A lone arginine stood out among the leucines, phenylalanines and tryptophans of the site on our target, MrtJ, a JDVT-CTERM system glutamic-type intramembrane protease from Thermithiobacillus. Nothing was measured in a lab: every structure and outcome here was computed.

The target sequence: MTPAAAWGLRGCRGFGRDPLWWAALLGGPVFWLLWAQWHPPARAALPLVFWFSVVLWQPILEELFFRGFLQGRFLRQAWGARRLGGISAANALTALIFALFHLLQHSPFWAAAVFIPGLLFGCLRERSGCIYAPFALHAFYNLGYFLLWPP

The starting design, a 68-residue minibinder: RDDSDDDDLVKKFKRRHKRQLKNWIKFYKFLKSAKDHNPLFYFLFGGDDDDDDDDDDFFKFLKVAAKF

Backbone model:
């Protein structure tokens, strides 16, 4: 297997006709509307380097490692291909490790909260065969969140 | 906005970037150590692939990215 295929960069299926992709895109704005009920949105002029970091750089690193390399490796294991509902064991463990990684940098509440989108990113990785749908969704979620709740 | 403000923004971005990469390197080393010292992690990763080019490629990428 080529390195590019191992990292989820080749062997892709299109995701534009996947209903989960469109539900996930809509889920971002729905969550933001609900979150706004308890956390009033604010506005801030943030530098371009901040937007590059949270919209492109961090999601690329995170999805390349977690959905590309780590989940790809777990999926190649017999245990990792086992599924409960739409969730593979590989996806579940990857999302757990993803949440634990965020515990190093954020509050326990925030780390636990990222487990849900982590599972969603893992589902899209498996359904599309590549990391591009998870990356695009991750970038979109970060963009919308920080537009409404700047640090 | 003057040049000192732009320089401060670039310096802040570079510090955050380097801190992120240090955290990534610590995290990668933790996973590698867990696989080497814990039979459960060894099984989960599918055995002794740790020296595969894939692991080394990501680590090399992180080290190169830390220079920018």
């Amino acid at each position: 297997m080529t390195p590019a295929a191992a990292w989820g960069l080749r062997g892709c299926r299109g995701f534009g006709r996947d209903p989960l992709w469109w539900a996930a895109l809509l889920g971002g704005p729905v969550f933001w509307l609900l979150w706004a009920q308890w956390h009033p949105p604010a506005r801030a002029a943030l530098p371009l380097v901040f937007w590059f970091s949270v919209v492109l750089w961090q999601p690329i690193l995170e999805e390349l490692f977690f959905r590309g390399f780590l989940q790809g490796r777990f999926l190649r294991q017999a245990w990792g291909a086992r599924r409960l509902g739409g969730i593979s064991a590989a996806n579940a463990l990857t999302a757990l490790i993803f949440a634990l990684f965020h515990l190093l940098q954020h509050s326990p509440f925030w780390a636990a909260a990222v487990f849900i989108p982590g599972l969603l990113f893992g589902c899209l990785r498996e359904r599309s065969g590549c990391i591009y749908a998870p990356f695009a969704l991750h970038a979109f979620y970060n963009l919308g969140y920080f537009l409404l709740w700047p640090p | 906005r003057d040049d000192s403000d732009d320089d401060d923004l670039v310096k802040k971005f570079k510090r955050r970037h380097k801190r992120q990469l240090k955290n990534w390197i610590k995290f990668y080393k933790f996973l590698k150590s867990a696989k080497d010292h814990n039979p459960l992690f060894y099984f989960l990763f599918g055995g002794d692939d740790d020296d595969d080019d894939d692991d080394d490629d990501f680590f090399k990428f992180l080290k190169v990215a830390a220079k920018f």

The binder's first helix lay along the site, its second met the target near Trp79, and its third reached target Trp7 and that arginine, Arg73. Each variant was made from the best design so far, the baseline, and compared with it.

## Variant 1: Phe45Gln

Phe45Gln likely made the binder much looser than the baseline. In the second helix, Phe45 had rested against target Leu70, Arg73 and Phe74, with a backbone hydrogen bond to Arg73. With glutamine, the binder could not be placed reliably. A polar amide was probably a poor substitute for a ring that could cover both oily side chains and the arginine's stem.

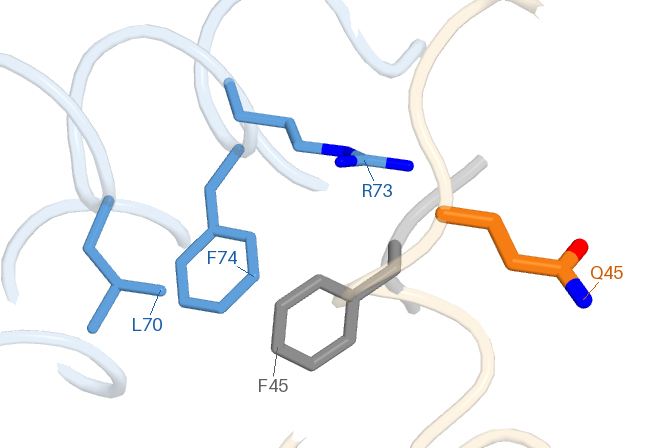
Phe45Gln laid onto the earlier pose beside target Leu70, Arg73 and Phe74, with the old side chain gray, the new one orange and target residues blue. Throughout, dashed lines are the polar contacts of just the one model drawn; the discussion ignores those that don't recur across predictions.

## Variant 2: Leu44Met and Phe58Val

The variant with Leu44Met and Phe58Val, modelled in complex with the target, was seemingly a far weaker binder. Leu44 had touched target Trp79 and Leu93, while Phe58, in the third helix, had met target Trp7 and Phe65. No trustworthy pose remained. Either the more flexible methionine or the loss of the aromatic ring could have been responsible.

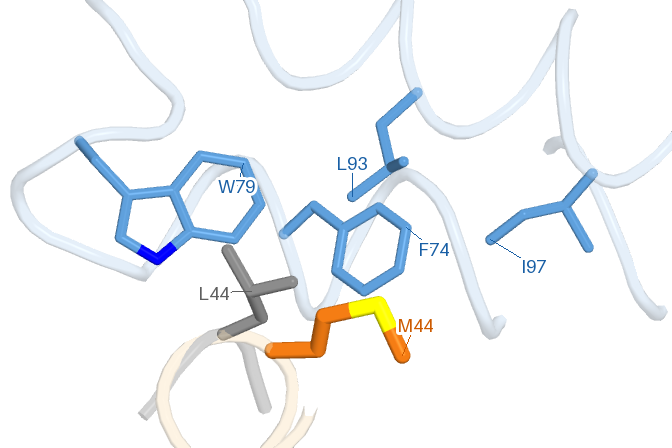
Leu44Met with target Phe74, Trp79, Leu93 and Ile97.

## Variant 3: Leu9Ala and Phe61Asn

Given Leu9Ala and Phe61Asn, the binder would likely bind the target worse. Leu9, in the first helix, had leaned on target Pro47, and Phe61, in the third, on target Trp57 and Leu61. The variant's placement was uncertain. Both mutations removed hydrophobic surface, a plausible cost that could not be divided between them.

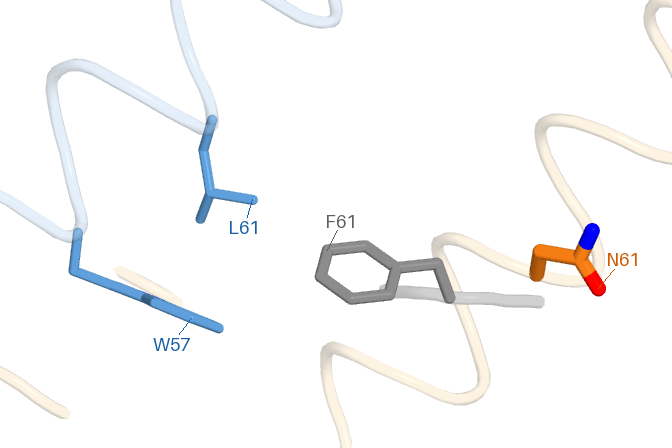
Phe61Asn with target Trp57 and Leu61.

## Variant 4: Leu21Asp

With Leu21Asp, the binder was predicted to grip the target less well. Leu21, in the first helix, had only grazed target Trp57 and Leu61, yet the aspartate left the binding arrangement in doubt. A charge may have been unwelcome beside those nonpolar residues, and aspartate is also a poorer helix former than leucine.

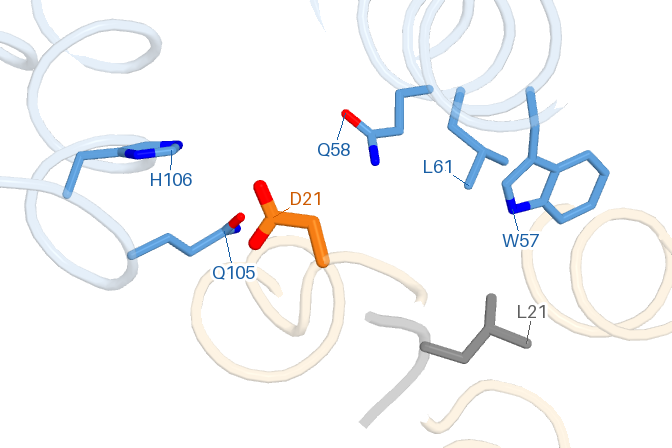
Leu21Asp laid onto the earlier pose near target Trp57, Gln58 and Leu61.

## Variant 5: Phe43Leu

Next came Phe43Leu, and predicted binding was diminished by it. Phe43, in the second helix, had lain against target Trp79, and with leucine no convincing complex emerged. In this baseline, the contact between the aromatic rings may have helped hold the binder in place.

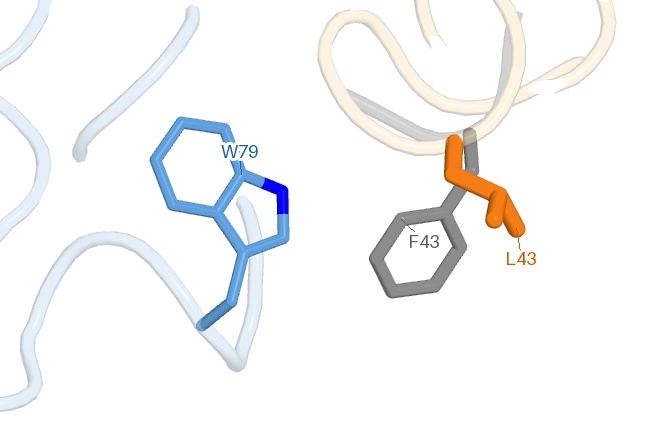
Phe43Leu with target Trp79.

## Variant 6: Asp49Arg

Asp49Arg likely made the binder neither tighter nor looser. Asp49, in the third helix, had only brushed target Arg73, and the new arginine found no lasting partner. Elsewhere, binder Gln20 gained a hydrogen bond to target Gln58. The position was apparently too peripheral for a charge reversal to matter, and the baseline stood.

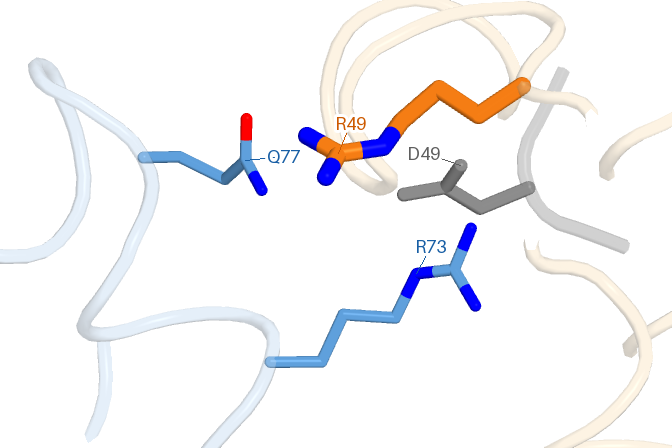
Asp49Arg with target Arg73 and Gln77.

## Variant 7: Phe45Ser

The modelled Phe45Ser variant was seemingly a weaker binder. Serine was too small and polar to reproduce the ring's cover over target Leu70, Arg73 and Phe74, and the pose became unreliable. It still had the backbone atoms for the hydrogen bond to Arg73, which suggested that the side chain was what mattered.

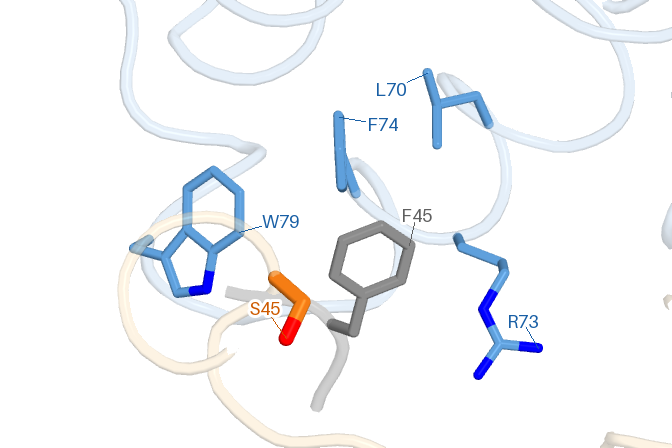
Phe45Ser with target Leu70, Arg73, Phe74 and Trp79.

## Variant 8: Leu21Tyr

Given Leu21Tyr, the binder would likely bind no differently. Leucine's glancing touch on target Trp57 and Leu61 gave way to a tyrosine with no consistent contact, while binder Gln20 hydrogen-bonded to target Gln58 and binder Asn23 reached target Gln105. The earlier trouble at position 21 therefore probably came from aspartate itself. The baseline kept its leucine.

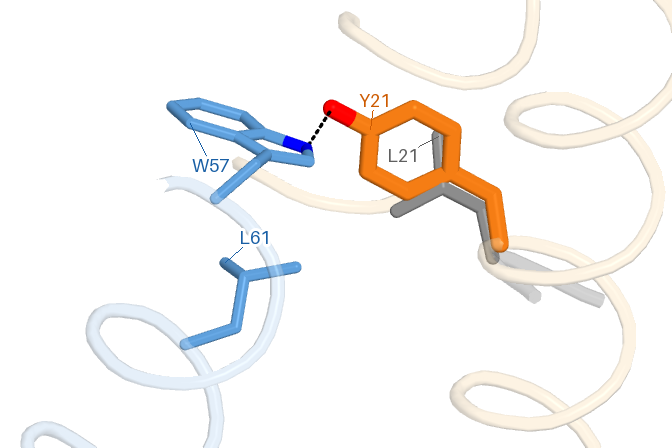
Leu21Tyr with target Trp57 and Leu61.

## Variant 9: Phe45Val

With Phe45Val, the binder was expected to grip the target worse. As with glutamine and serine, no dependable pose replaced the one in which Phe45 covered target Leu70, Arg73 and Phe74. Valine is hydrophobic, so oiliness alone seemed insufficient, and the patch probably needed the ring's reach and flat face.

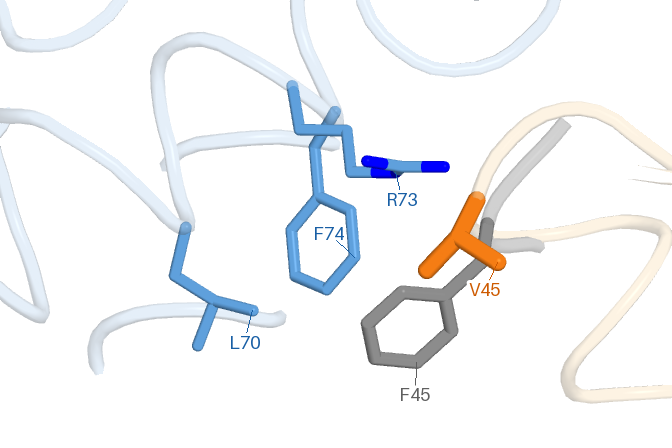
Phe45Val with target Leu70, Arg73 and Phe74.

## Variant 10: Trp24Met

Here Trp24Met was examined, and predicted binding was enhanced by it. In the middle of the first helix, methionine touched the same target residues as tryptophan had: Leu61, Glu62, Phe65, Phe66 and Phe101. The pose shifted, however. Binder Leu9 moved from target Pro47 to Phe50, and binder Asp6 took up Pro47. Binder Phe13 traded target Val49 for Val54, and binder Phe27 left target Phe66.

A slimmer, flexible side chain may have let the helix settle better against this largely hydrophobic pocket. This variant became the baseline.

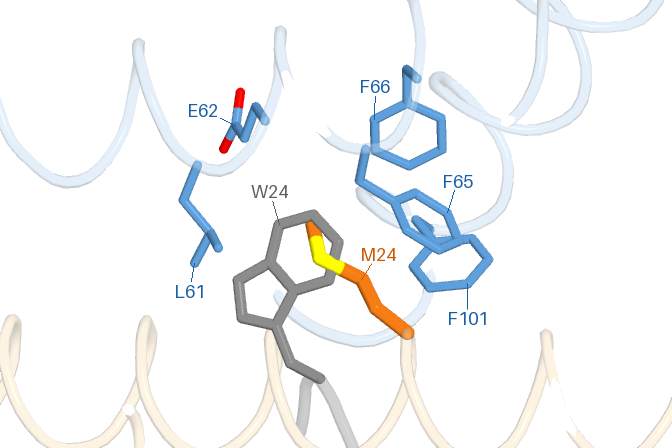
Trp24Met with target Leu61, Glu62, Phe65, Phe66 and Phe101.

## Variant 11: Lys35Pro

Lys35Pro likely made the binder looser than the new baseline. Neither residue held a steady contact with the target, but others rearranged: binder Phe45 swapped target Phe69 for Phe74, for example, and binder Phe59 left target Trp7. Those changes offered no clear explanation. Proline lacks the backbone hydrogen a helix relies on, and may have distorted the end of the first helix.

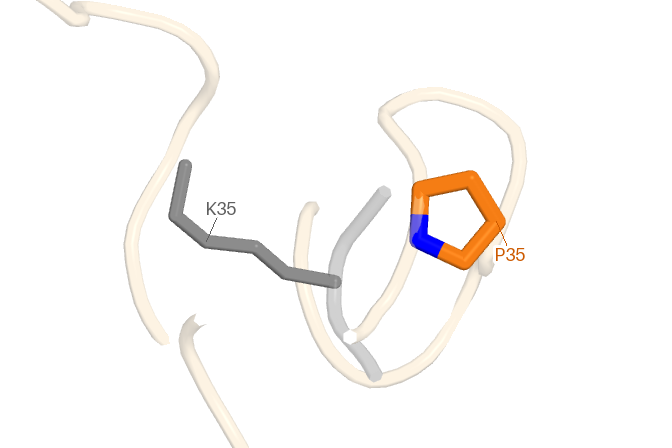
Lys35Pro, with the old binder laid onto the new pose and no target residue near enough to draw.

## Variant 12: Asn23Glu

In its modelled complex, the Asn23Glu variant was seemingly no different as a binder. Asn23, in the first helix, had touched target Phe101, and the longer glutamate also reached Leu104. Laying a charged side chain against nonpolar ones presumably earned little, and the mutation was not kept.

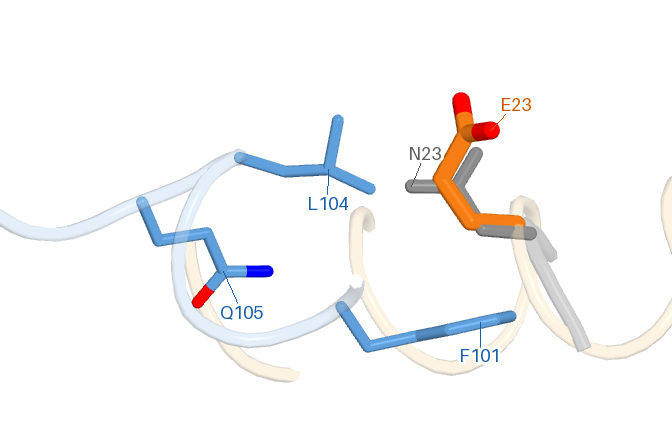
Asn23Glu with target Phe101, Leu104 and Gln105.

## Variant 13: Phe43Leu

Given Phe43Leu, now on top of Trp24Met, the binder would likely bind about as well as the baseline. Leucine lost the ring's packing against target Trp79 but retained the backbone hydrogen bond that position 43 made to it in this pose. The same mutation had hurt the starting design, so perhaps the newer pose depended less on the ring. Phe43 stayed.

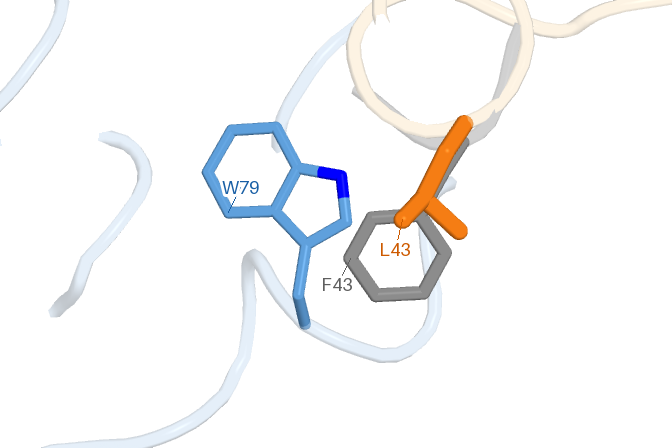
Phe43Leu in the Met24 binder, with target Trp79.

## Variant 14: Gly46Gln and Asp55Leu

With Gly46Gln and Asp55Leu, the binder was predicted to grip the target far worse. Gly46, in a loop, had made a backbone hydrogen bond to target Arg73. Asp55, in the third helix, had formed a salt bridge with that arginine, hydrogen-bonded to target Trp7 and touched target Phe69. The variant had no credible pose. Leucine could make neither of aspartate's polar bonds, and the loop may have needed glycine's flexibility, but the effects could not be separated.

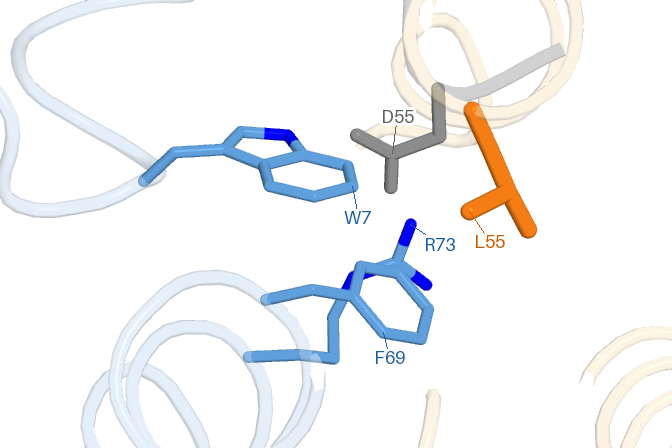
Asp55Leu laid onto the earlier pose beside target Trp7, Phe69 and Arg73.

## Variant 15: His17Asn

We then came to His17Asn, which strengthened predicted binding. His17, in the first helix, had hydrogen-bonded to target Trp57 and packed against Trp57 and Gln58. Asparagine still touched Trp57 but hydrogen-bonded to target Ser53 and Gln58 instead, and farther off, binder Phe45 picked up target Phe74. A compact amide, able to donate and accept hydrogen bonds, seemed to suit this polar patch. Asn17 joined Met24 in the baseline.

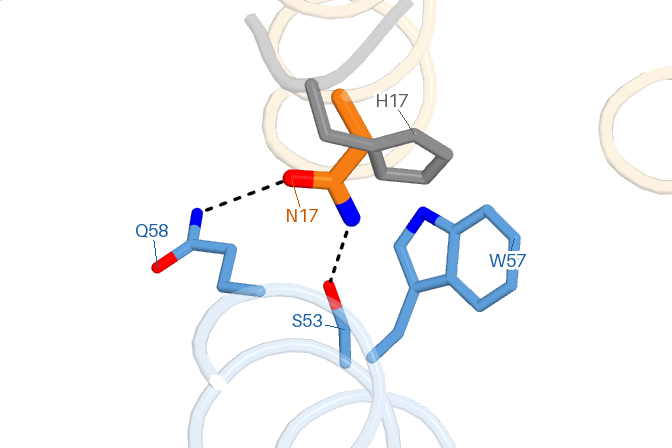
His17Asn with target Ser53, Trp57 and Gln58.

## Variant 16: Leu44Trp

Leu44Trp likely loosened the binder's hold. Like leucine, tryptophan packed against target Trp79 and made a backbone hydrogen bond to it, so the contacts did not explain the loss. The larger side chain brought no new partner and may simply have fitted awkwardly.

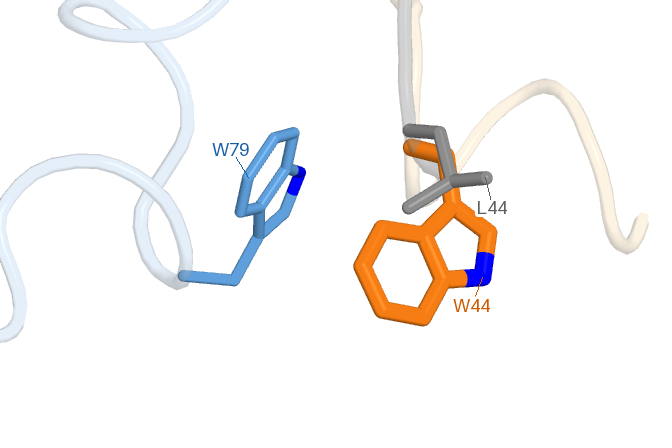
Leu44Trp with target Trp79.

## Variant 17: Val10Ala and Gln20Met

The modelled variant carrying Val10Ala and Gln20Met was seemingly a weaker binder. In the first helix, Val10 had rested on target Pro47 and Val49, whereas alanine scarcely reached Val49. Gln20 had hydrogen-bonded to target Glu62, whereas methionine only skimmed Glu62 and Gln105. Binder Asn17 also lost its bond to target Gln58, and binder Met24 left target Leu61. Either mutation could have unsettled the helix's fit.

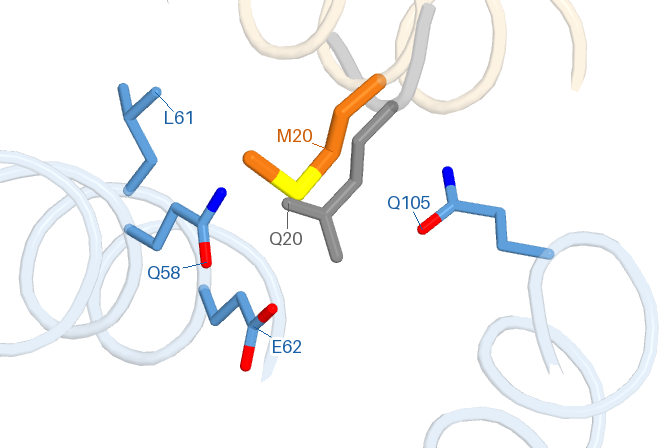
Gln20Met with target Gln58, Leu61, Glu62 and Gln105.

## Variant 18: Phe68Val

Given Phe68Val, the binder would likely bind much as before. Neither side chain at the binder's C-terminus engaged the target persistently, which probably explained the indifference. Binder Phe45 lost its contact with target Phe74 at no evident cost, and the baseline was unchanged.

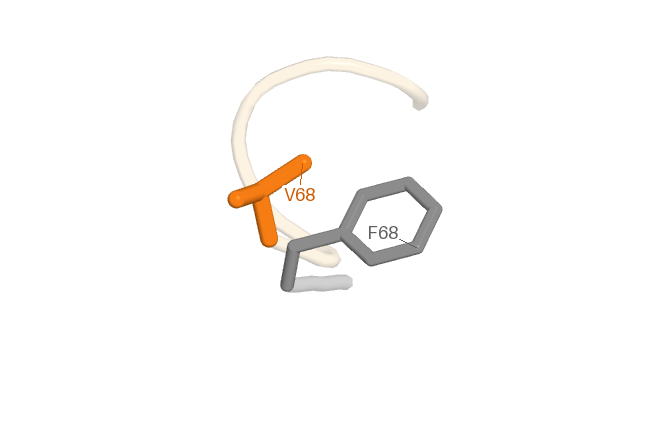
Phe68Val, with no target residue near enough to draw.

## Variant 19: Phe13Asn and Leu44Ile

With Phe13Asn and Leu44Ile, the binder was predicted to grip the target better. Phe13 had packed against target Phe50 and Val54. Asparagine kept Phe50 and added hydrogen bonds to target Ser53 and Gln58, joining Asn17 one helical turn away. Isoleucine preserved leucine's packing and backbone bond at target Trp79. Elsewhere, binder Met24 gained contact with target Phe101, while binder Phe45 left target Phe74 and moved its backbone bond from Arg73 to Gln77.

The added polar bonds were an appealing explanation, but neither mutation was tried alone. Both were carried forward.

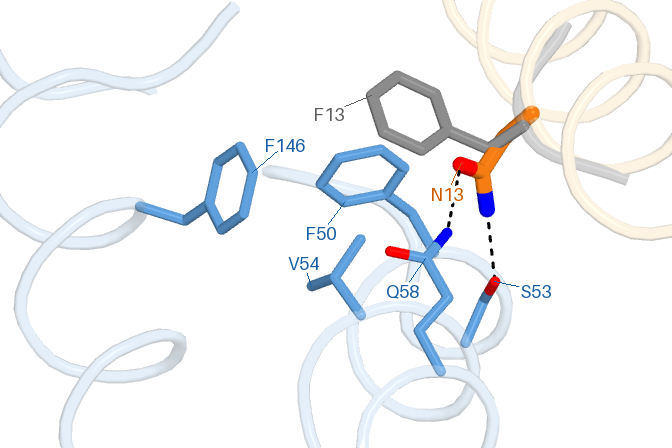
Phe13Asn with target Phe50, Ser53, Val54 and Gln58.

## What the target asked of a binder

That variant was the best overall. It carried Phe13Asn, His17Asn, Trp24Met and Leu44Ile, had a confidently modelled interface, and was predicted to bind far better than the starting design.

The final sequence: RDDSDDDDLVKKNKRRNKRQLKNMIKFYKFLKSAKDHNPLFYFIFGGDDDDDDDDDDFFKFLKVAAKF

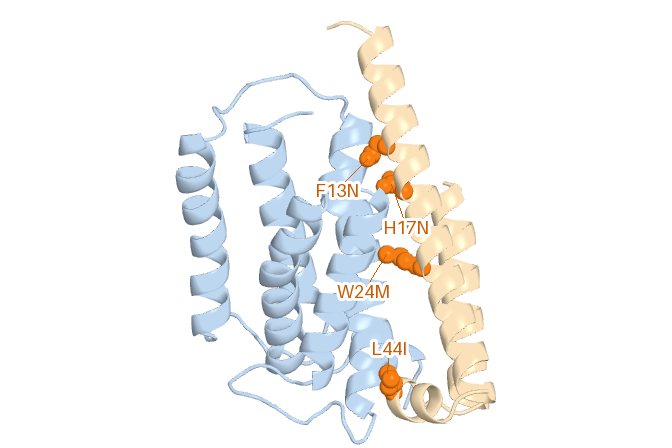
The whole final complex, with the target pale blue, the binder pale orange and the side chains that differed from the start as orange spheres.

Along the binder's first helix, the predictions favored small amides facing target Ser53 and Gln58: asparagine at 17 and, on less direct evidence, at 13. At 24 they preferred flexible methionine to tryptophan in the pocket around target Leu61, Phe65, Phe66 and Phe101. The best model also placed binder Gln20 against target Glu62 and binder Val10 against Pro47, though these were only ever changed together.

In the second helix, the predictions favored phenylalanine at 45, beside target Arg73, and a medium-sized branched side chain, leucine or isoleucine, at 44 against target Trp79. The need for a ring at 43 depended on the baseline. Paired mutations also argued for keeping Gly46 and the acidic Asp55 next to target Arg73, and more tentatively the third helix's aromatic residues at 58 and 61.

The changes tried at binder positions 23, 49 and 68 made little difference to predicted binding. The things to avoid were a small or polar side chain at 45, tryptophan at 44, aspartate at 21 and proline at 35. Oily as this site was, the predictions favored a binder that fitted its hydrophobic patches without excess bulk and gave its polar residues hydrogen-bonding partners.